Designing a minibinder for the anti-sigma factor antagonist from Syntrophales

Target sequence: MKVWSKRQKDIVILAVQGRLDAATSPFFEEQVLPMIAAGDKNFLLDLANLDYISSAALRRLLFFAKQAEDRGGRVALLSVQSPILEILDMAGFTQLFAIFTDQEEAIRSF

Starting binder: QSRLDRLFDLLTDEGMEREFRRFFRRNPARVRAIIRRWERRGRLTPEDVRELRRLAGNDPEVIPVILYLMARQERRR

Predicted structure:
Amino acid sequence: MKVWSKRQKDIVILAVQGRLDAATSPFFEEQVLPMIAAGDKNFLLDLANLDYISSAALRRLLFFAKQAEDRGGRVALLSVQSPILEILDMAGFTQLFAIFTDQEEAIRSF
Amino acid sequence: QSRLDRLFDLLTDEGMEREFRRFFRRNPARVRAIIRRWERRGRLTPEDVRELRRLAGNDPEVIPVILYLMARQERRR
């Protein structure tokens, strides 16, 4: 699993490649927790290259979203592949997260 | 209390199991049918999820139940 970030104004854009599961979520959090500690609160998760997400990773994503919300920000999702989107919809996540297919539209929504 | 706050309290391992048991007790025949289909197929289907959501009245508390079942599925493989 690979994670990289870039910034546009007060939004951190996080791109995730590969699998997000119980084995890889700690690495993702290791990248993200320092950003939260430094005051970042608006995150756009680019999932274009995400191939798999487990139930444990879904639970951790909710914890991440709550941390952002508690600080007055939020987490939005970008470019979710069809199989992953079906998992999110099945778990009820499509009611909880704003999901975009266009990065500029997502950035304007913050 | 926001929906996300209430949901957060239910997302521990113990909370998800407890919420599943509570959900089962309220709807034993319907949930048992869902479990039998899930065991036979090896995964939840959109139809199963729609029934679970209907039983929960579209309240987010169904999310811990769904995550509980998904976690059990994943442990088998």

All structures and changes in binding described here are computed predictions, not measurements.

1. With L67V and M70N, predicted affinity falls sharply. In helix 5 of the starting binder, L67 rests against target S55 and L58, and M70 against S55. The new design has no reliable docked position. A shorter side chain and a polar amide may cover this patch poorly, but their effects cannot be separated. The starting binder remains the reference.

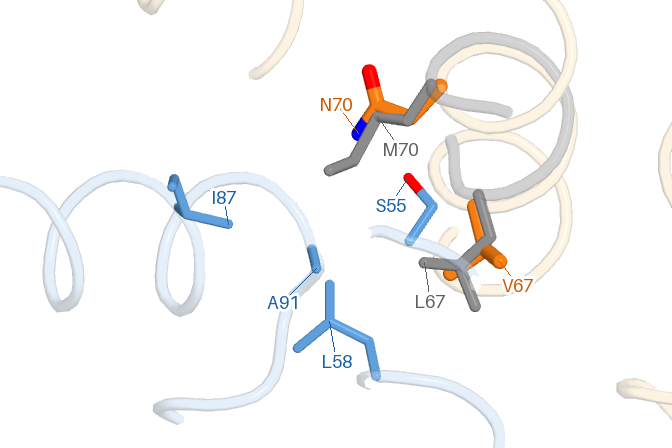
L67V and M70N near target S55, L58, I87 and A91, with old side chains gray, new ones orange and target residues blue. Only one of the repeated predictions is pictured each time, with dashes for its possible hydrogen bonds; the discussion ignores those that don't recur across predictions.

2. L44F and N58Q leave predicted binding about the same. Both sit in binder loops. F44 lies against target M90, which L44 only grazed, while Q58 loses the faint contact N58 had with target Q95. Binder R3 gains a hydrogen bond to that glutamine, and binder E74 loses its packing on target S55. Neither edit is kept.

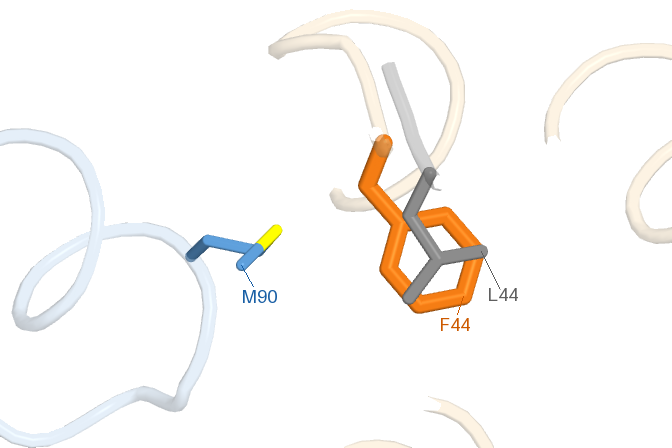
L44F beside target M90.

3. I66V with E74K is predicted to bind far worse, and no dependable complex emerges. In helix 5, binder I66 touched target M90 and A91, while E74 lay against target S54 and S55, hydrogen bonding to the backbone and side chain of S55. Lysine cannot accept hydrogen bonds as a carboxylate does, making it the likelier culprit. The reference stands.

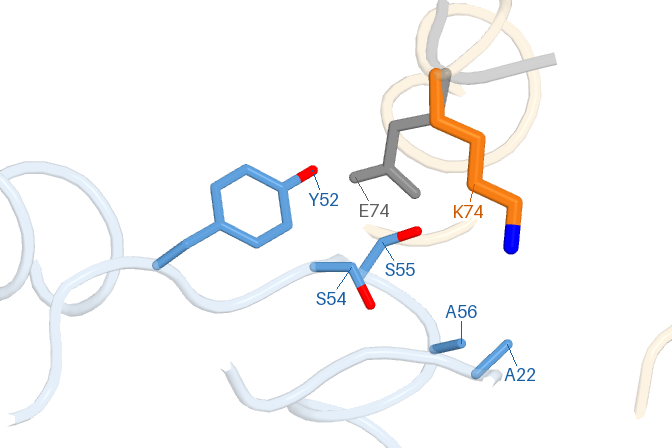
E74K among target A22, Y52, S54, S55 and A56.

4. T12Y makes a poorer predicted binder and is discarded. T12, in the loop after binder helix 1, only brushes target R59, and with tyrosine the placement becomes uncertain. Such a faint contact does not explain the loss, though the loop may have trouble accommodating a large ring.

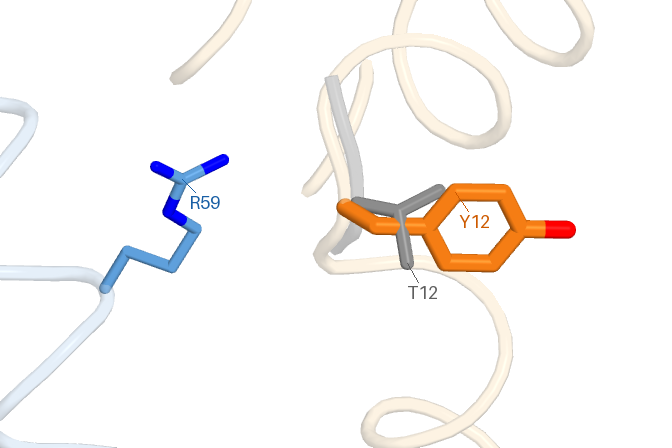
T12Y next to target R59.

5. L4I and F8A, both in helix 1, are predicted to boost binding. Binder L4 touched target A65 and E69, and I4 adds L62 and K66. A8 still meets target F63 and K66 without the ring. Binder S2 gains a hydrogen bond to target E69, and binder L7 and I63 pick up target L62 and F93 respectively, although binder M70 leaves target S55. Less bulk may let the helix sit closer. This design becomes the reference.

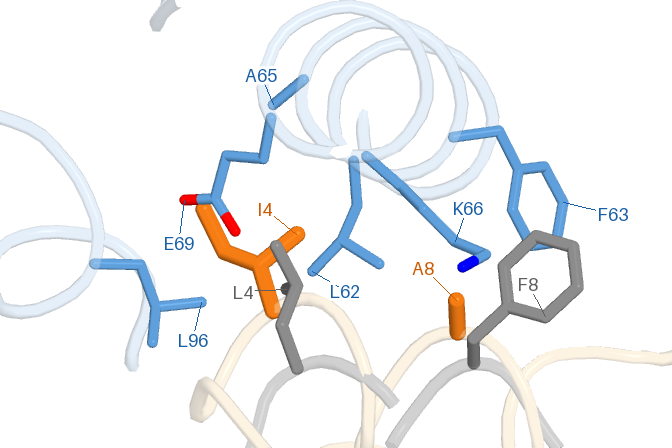
L4I and F8A with target L62, F63, A65, K66, E69 and L96.

6. L11A plus L67K is far inferior by the score. Binder L11, in helix 1, covered target R59, L62 and F63 and made a backbone hydrogen bond to R59, while binder L67 lay against target L58 and F93. The model can no longer place the binder reliably. Stripping one hydrophobic contact or putting a charge into the other could each account for that. Both leucines stay.

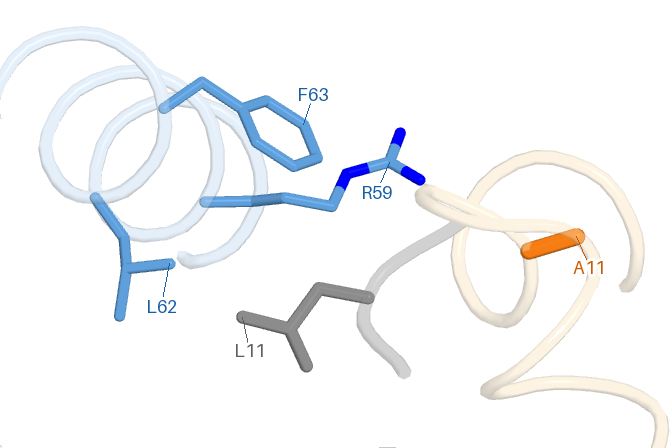
L11A overlaid on the reference complex, near target R59, L62 and F63.

7. I4V and E74Q are predicted to diminish binding greatly, leaving the docking unresolved. Valine has less reach than I4 toward target L62, A65, K66 and E69. Glutamine resembles E74 in shape but lacks its charge, which may weaken the hydrogen bonds to target S55. Either edit could be responsible, and both are dropped.

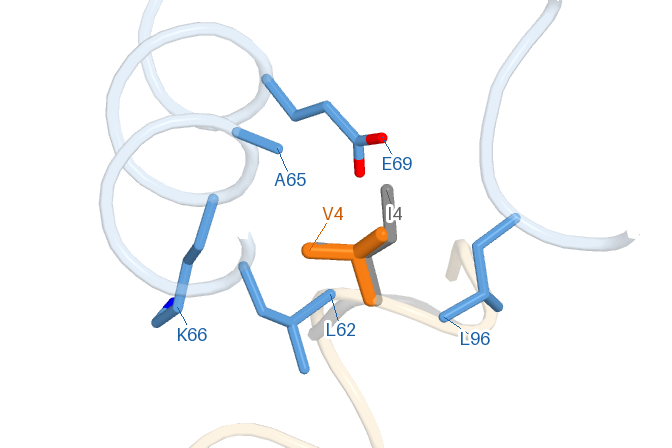
I4V facing target L62, A65, K66, E69 and L96.

8. L7A with I66E gives a much poorer predicted binder, with no settled binding mode. Binder L7, in helix 1, lay on target L62 and L96, while binder I66 skimmed target M90 and A91. Alanine probably leaves a gap, and glutamate brings a charge to a nonpolar patch. The reference is unchanged.

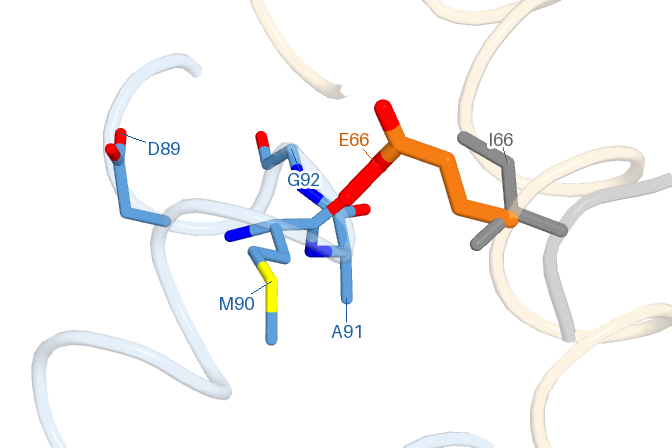
I66E near target D89, M90, A91 and G92.

9. After A8Q and L11M, predicted affinity falls. Both helix 1 positions lose contact with target F63. Binder Q8 keeps only target K66, while M11 retains target R59 and L62, including the backbone hydrogen bond. Binder L7 also comes off target L62. The pair seems to loosen the hydrophobic packing and is not carried forward.

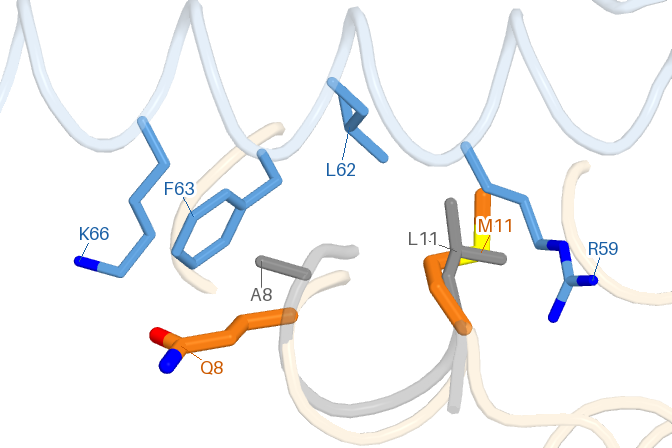
A8Q and L11M with target R59, L62, F63 and K66.

10. R3K and D13E make no real difference to predicted affinity. Binder K3 rests on target L96 just as R3 did. In helix 2, E13 only grazes target R59, where D13 formed a salt bridge, suggesting that this bridge is not essential. The reference keeps R3 and D13.

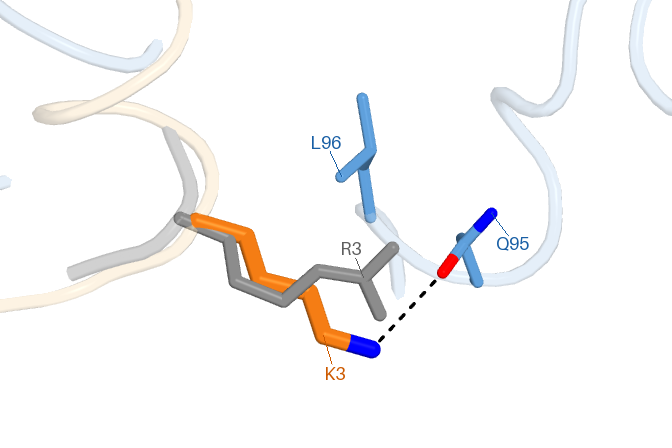
R3K beside target Q95 and L96.

11. With V49Q and I66V, the design is predicted to bind better. Binder Q49, in helix 4, touches target M90 as valine did, and V66 now sits against target M90 and A91, which I66 only skimmed. Binder M70 gains target S55, L58 and M90, so helix 5 may seat more snugly. Both edits enter the reference. Since V66 is tolerated here, suspicion for design 3 falls more heavily on E74K.

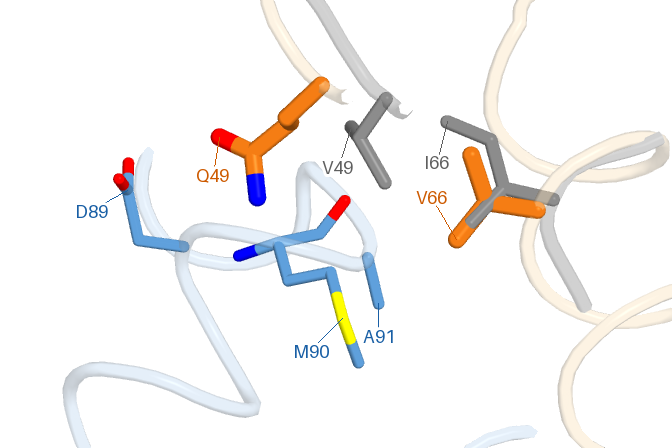
V49Q and I66V near target D89, M90 and A91.

12. L7I and W38I yield a better predicted binder. I7 keeps the leucine's contacts with target L62 and L96. In binder helix 3, W38 lay against target M90, whereas I38 makes no lasting target contact. Binder L11 gains contact with target F63. A subtle repacking could be at work, but neither edit can be credited alone. Both are kept.

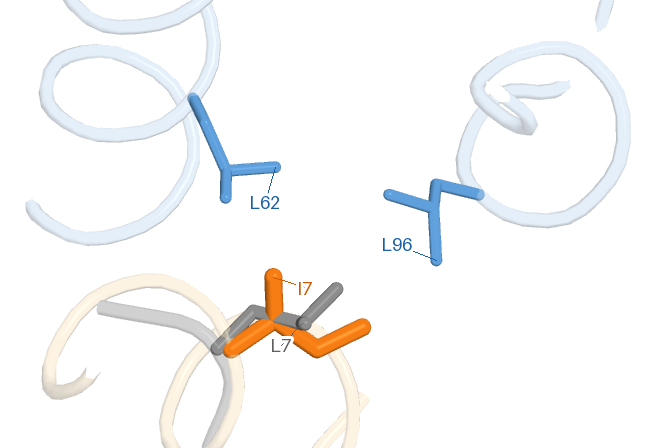
L7I against target L62 and L96.

13. Predicted affinity rises with P60D. Neither proline nor aspartate at this helix 5 position touches the target consistently. Binder R3 gains target Q95, while binder M70 loses target L58 and binder E74 loses its packing on target S55. These contacts do not explain the gain, which may come from within the binder's own fold. D60 joins the reference.

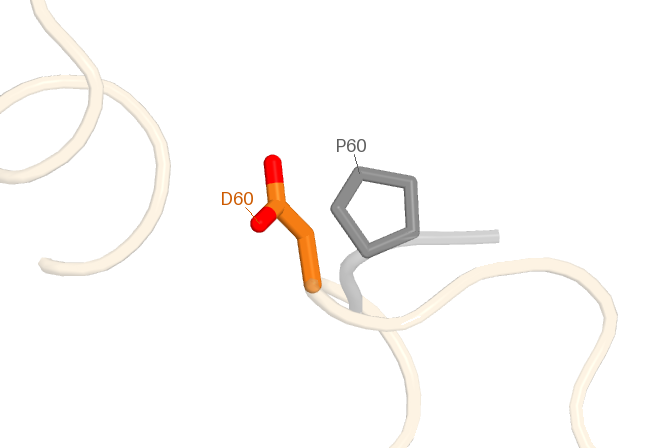
P60D, with no target residue close enough to be drawn.

14. L11F and E74T are predicted to bind far worse, and the complex cannot be modelled with confidence. Phenylalanine may be too bulky for the space L11 fills among target R59, L62 and F63. Threonine is uncharged and probably too short to reproduce the hydrogen bonds from E74 to target S55. The reference stays as it is.

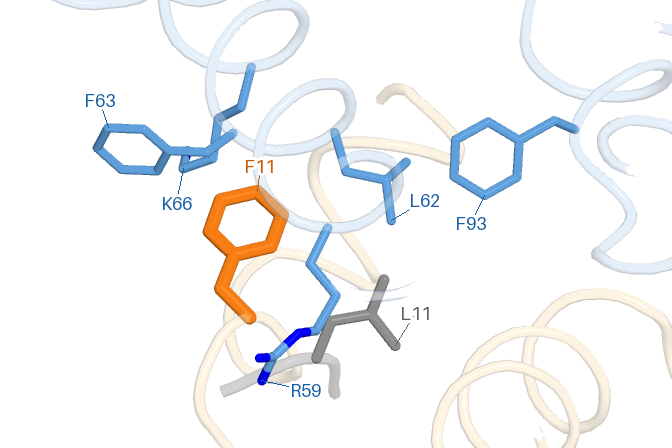
L11F among target R59, L62, F63, K66 and F93.

15. I4P with E74W sends predicted affinity steeply down, with no trustworthy docking. Proline could distort helix 1 where I4 meets target L62, A65, K66 and E69. Tryptophan puts a large ring in place of the carboxylate that engaged target S55. Neither edit is retained.

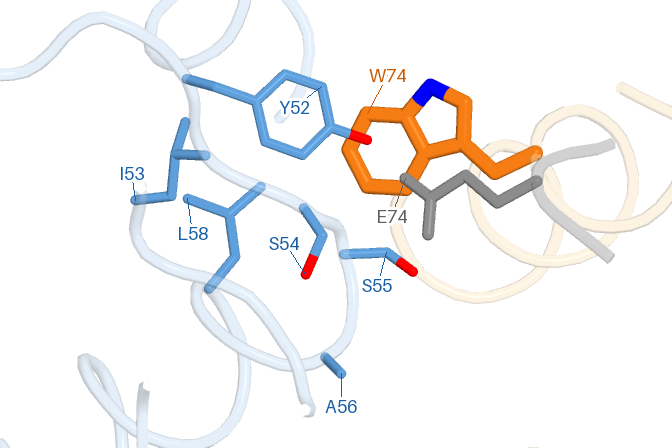
E74W near target Y52, I53, S54, S55, A56 and L58.

16. D5A and Q49V make a design that is superior by the score. In helix 1, D5 formed a salt bridge with target K66 but also sat near the like-charged target D70, whereas A5 simply packs against K66. The restored V49 keeps contact with target M90 but gives up the hydrogen bond Q49 had made to its backbone. Binder A8, M70 and E74 gain packing on target L62, L58 and S55 respectively, while binder R3 and L44 lose it on target Q95 and M90. Relief of charge repulsion may contribute, though D5A is not tested alone. Both edits are kept.

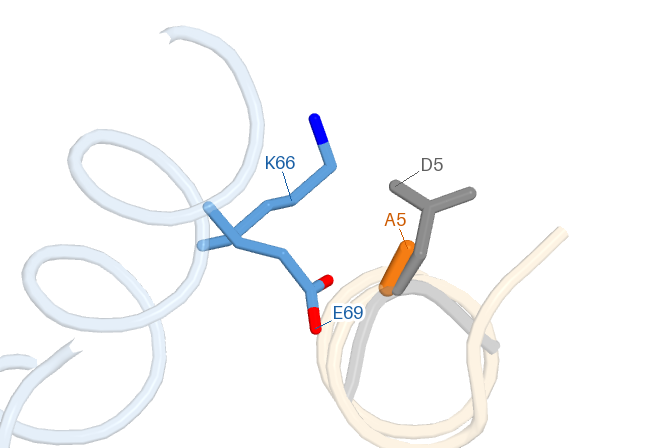
D5A beside target K66 and E69.

Design 16 is the best overall and is predicted to bind far better than the start, with a confidently modelled interface. It carries L4I, D5A, L7I, F8A, W38I, P60D and I66V.

Final binder: QSRIARIADLLTDEGMEREFRRFFRRNPARVRAIIRRIERRGRLTPEDVRELRRLAGNDDEVIPVVLYLMARQERRR

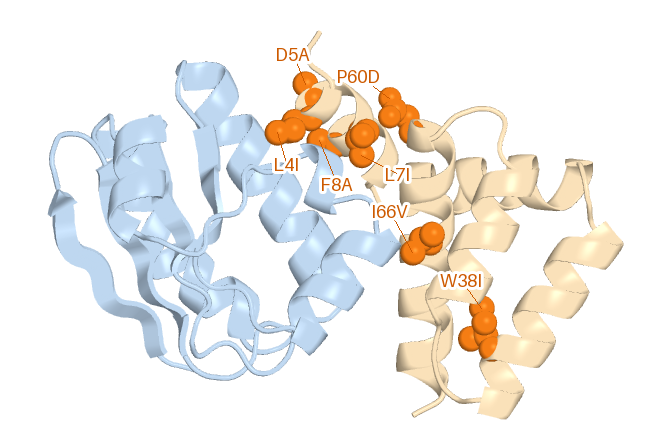
The final complex, with the target pale blue, the binder pale orange and side chains that differ from the start shown as orange spheres.

The predictions favor a binder that grips this target mainly with two helices. In helix 1, they favor isoleucine at 4 and 7, alanine at 5 and 8, and leucine at 11, together covering target R59, L62, F63, A65, K66, E69 and L96. In helix 5, they favor L67 and M70 over target S55, L58 and F93, valine at 66, and glutamate at 74 to hydrogen bond with target S55. Aspartate at 60 helps without a steady target contact. Binder position 49 accepts valine or glutamine against target M90, and the salt bridges to target R59 and K66 appear dispensable.

The predictions argue against charges at binder positions 66 and 67, alanine at 7, proline or valine at 4, tyrosine at 12, and replacing L11 or E74. Every design that changed either of those last two residues fared worse, but each carried a second edit, so the case rests on a pattern rather than an isolated test.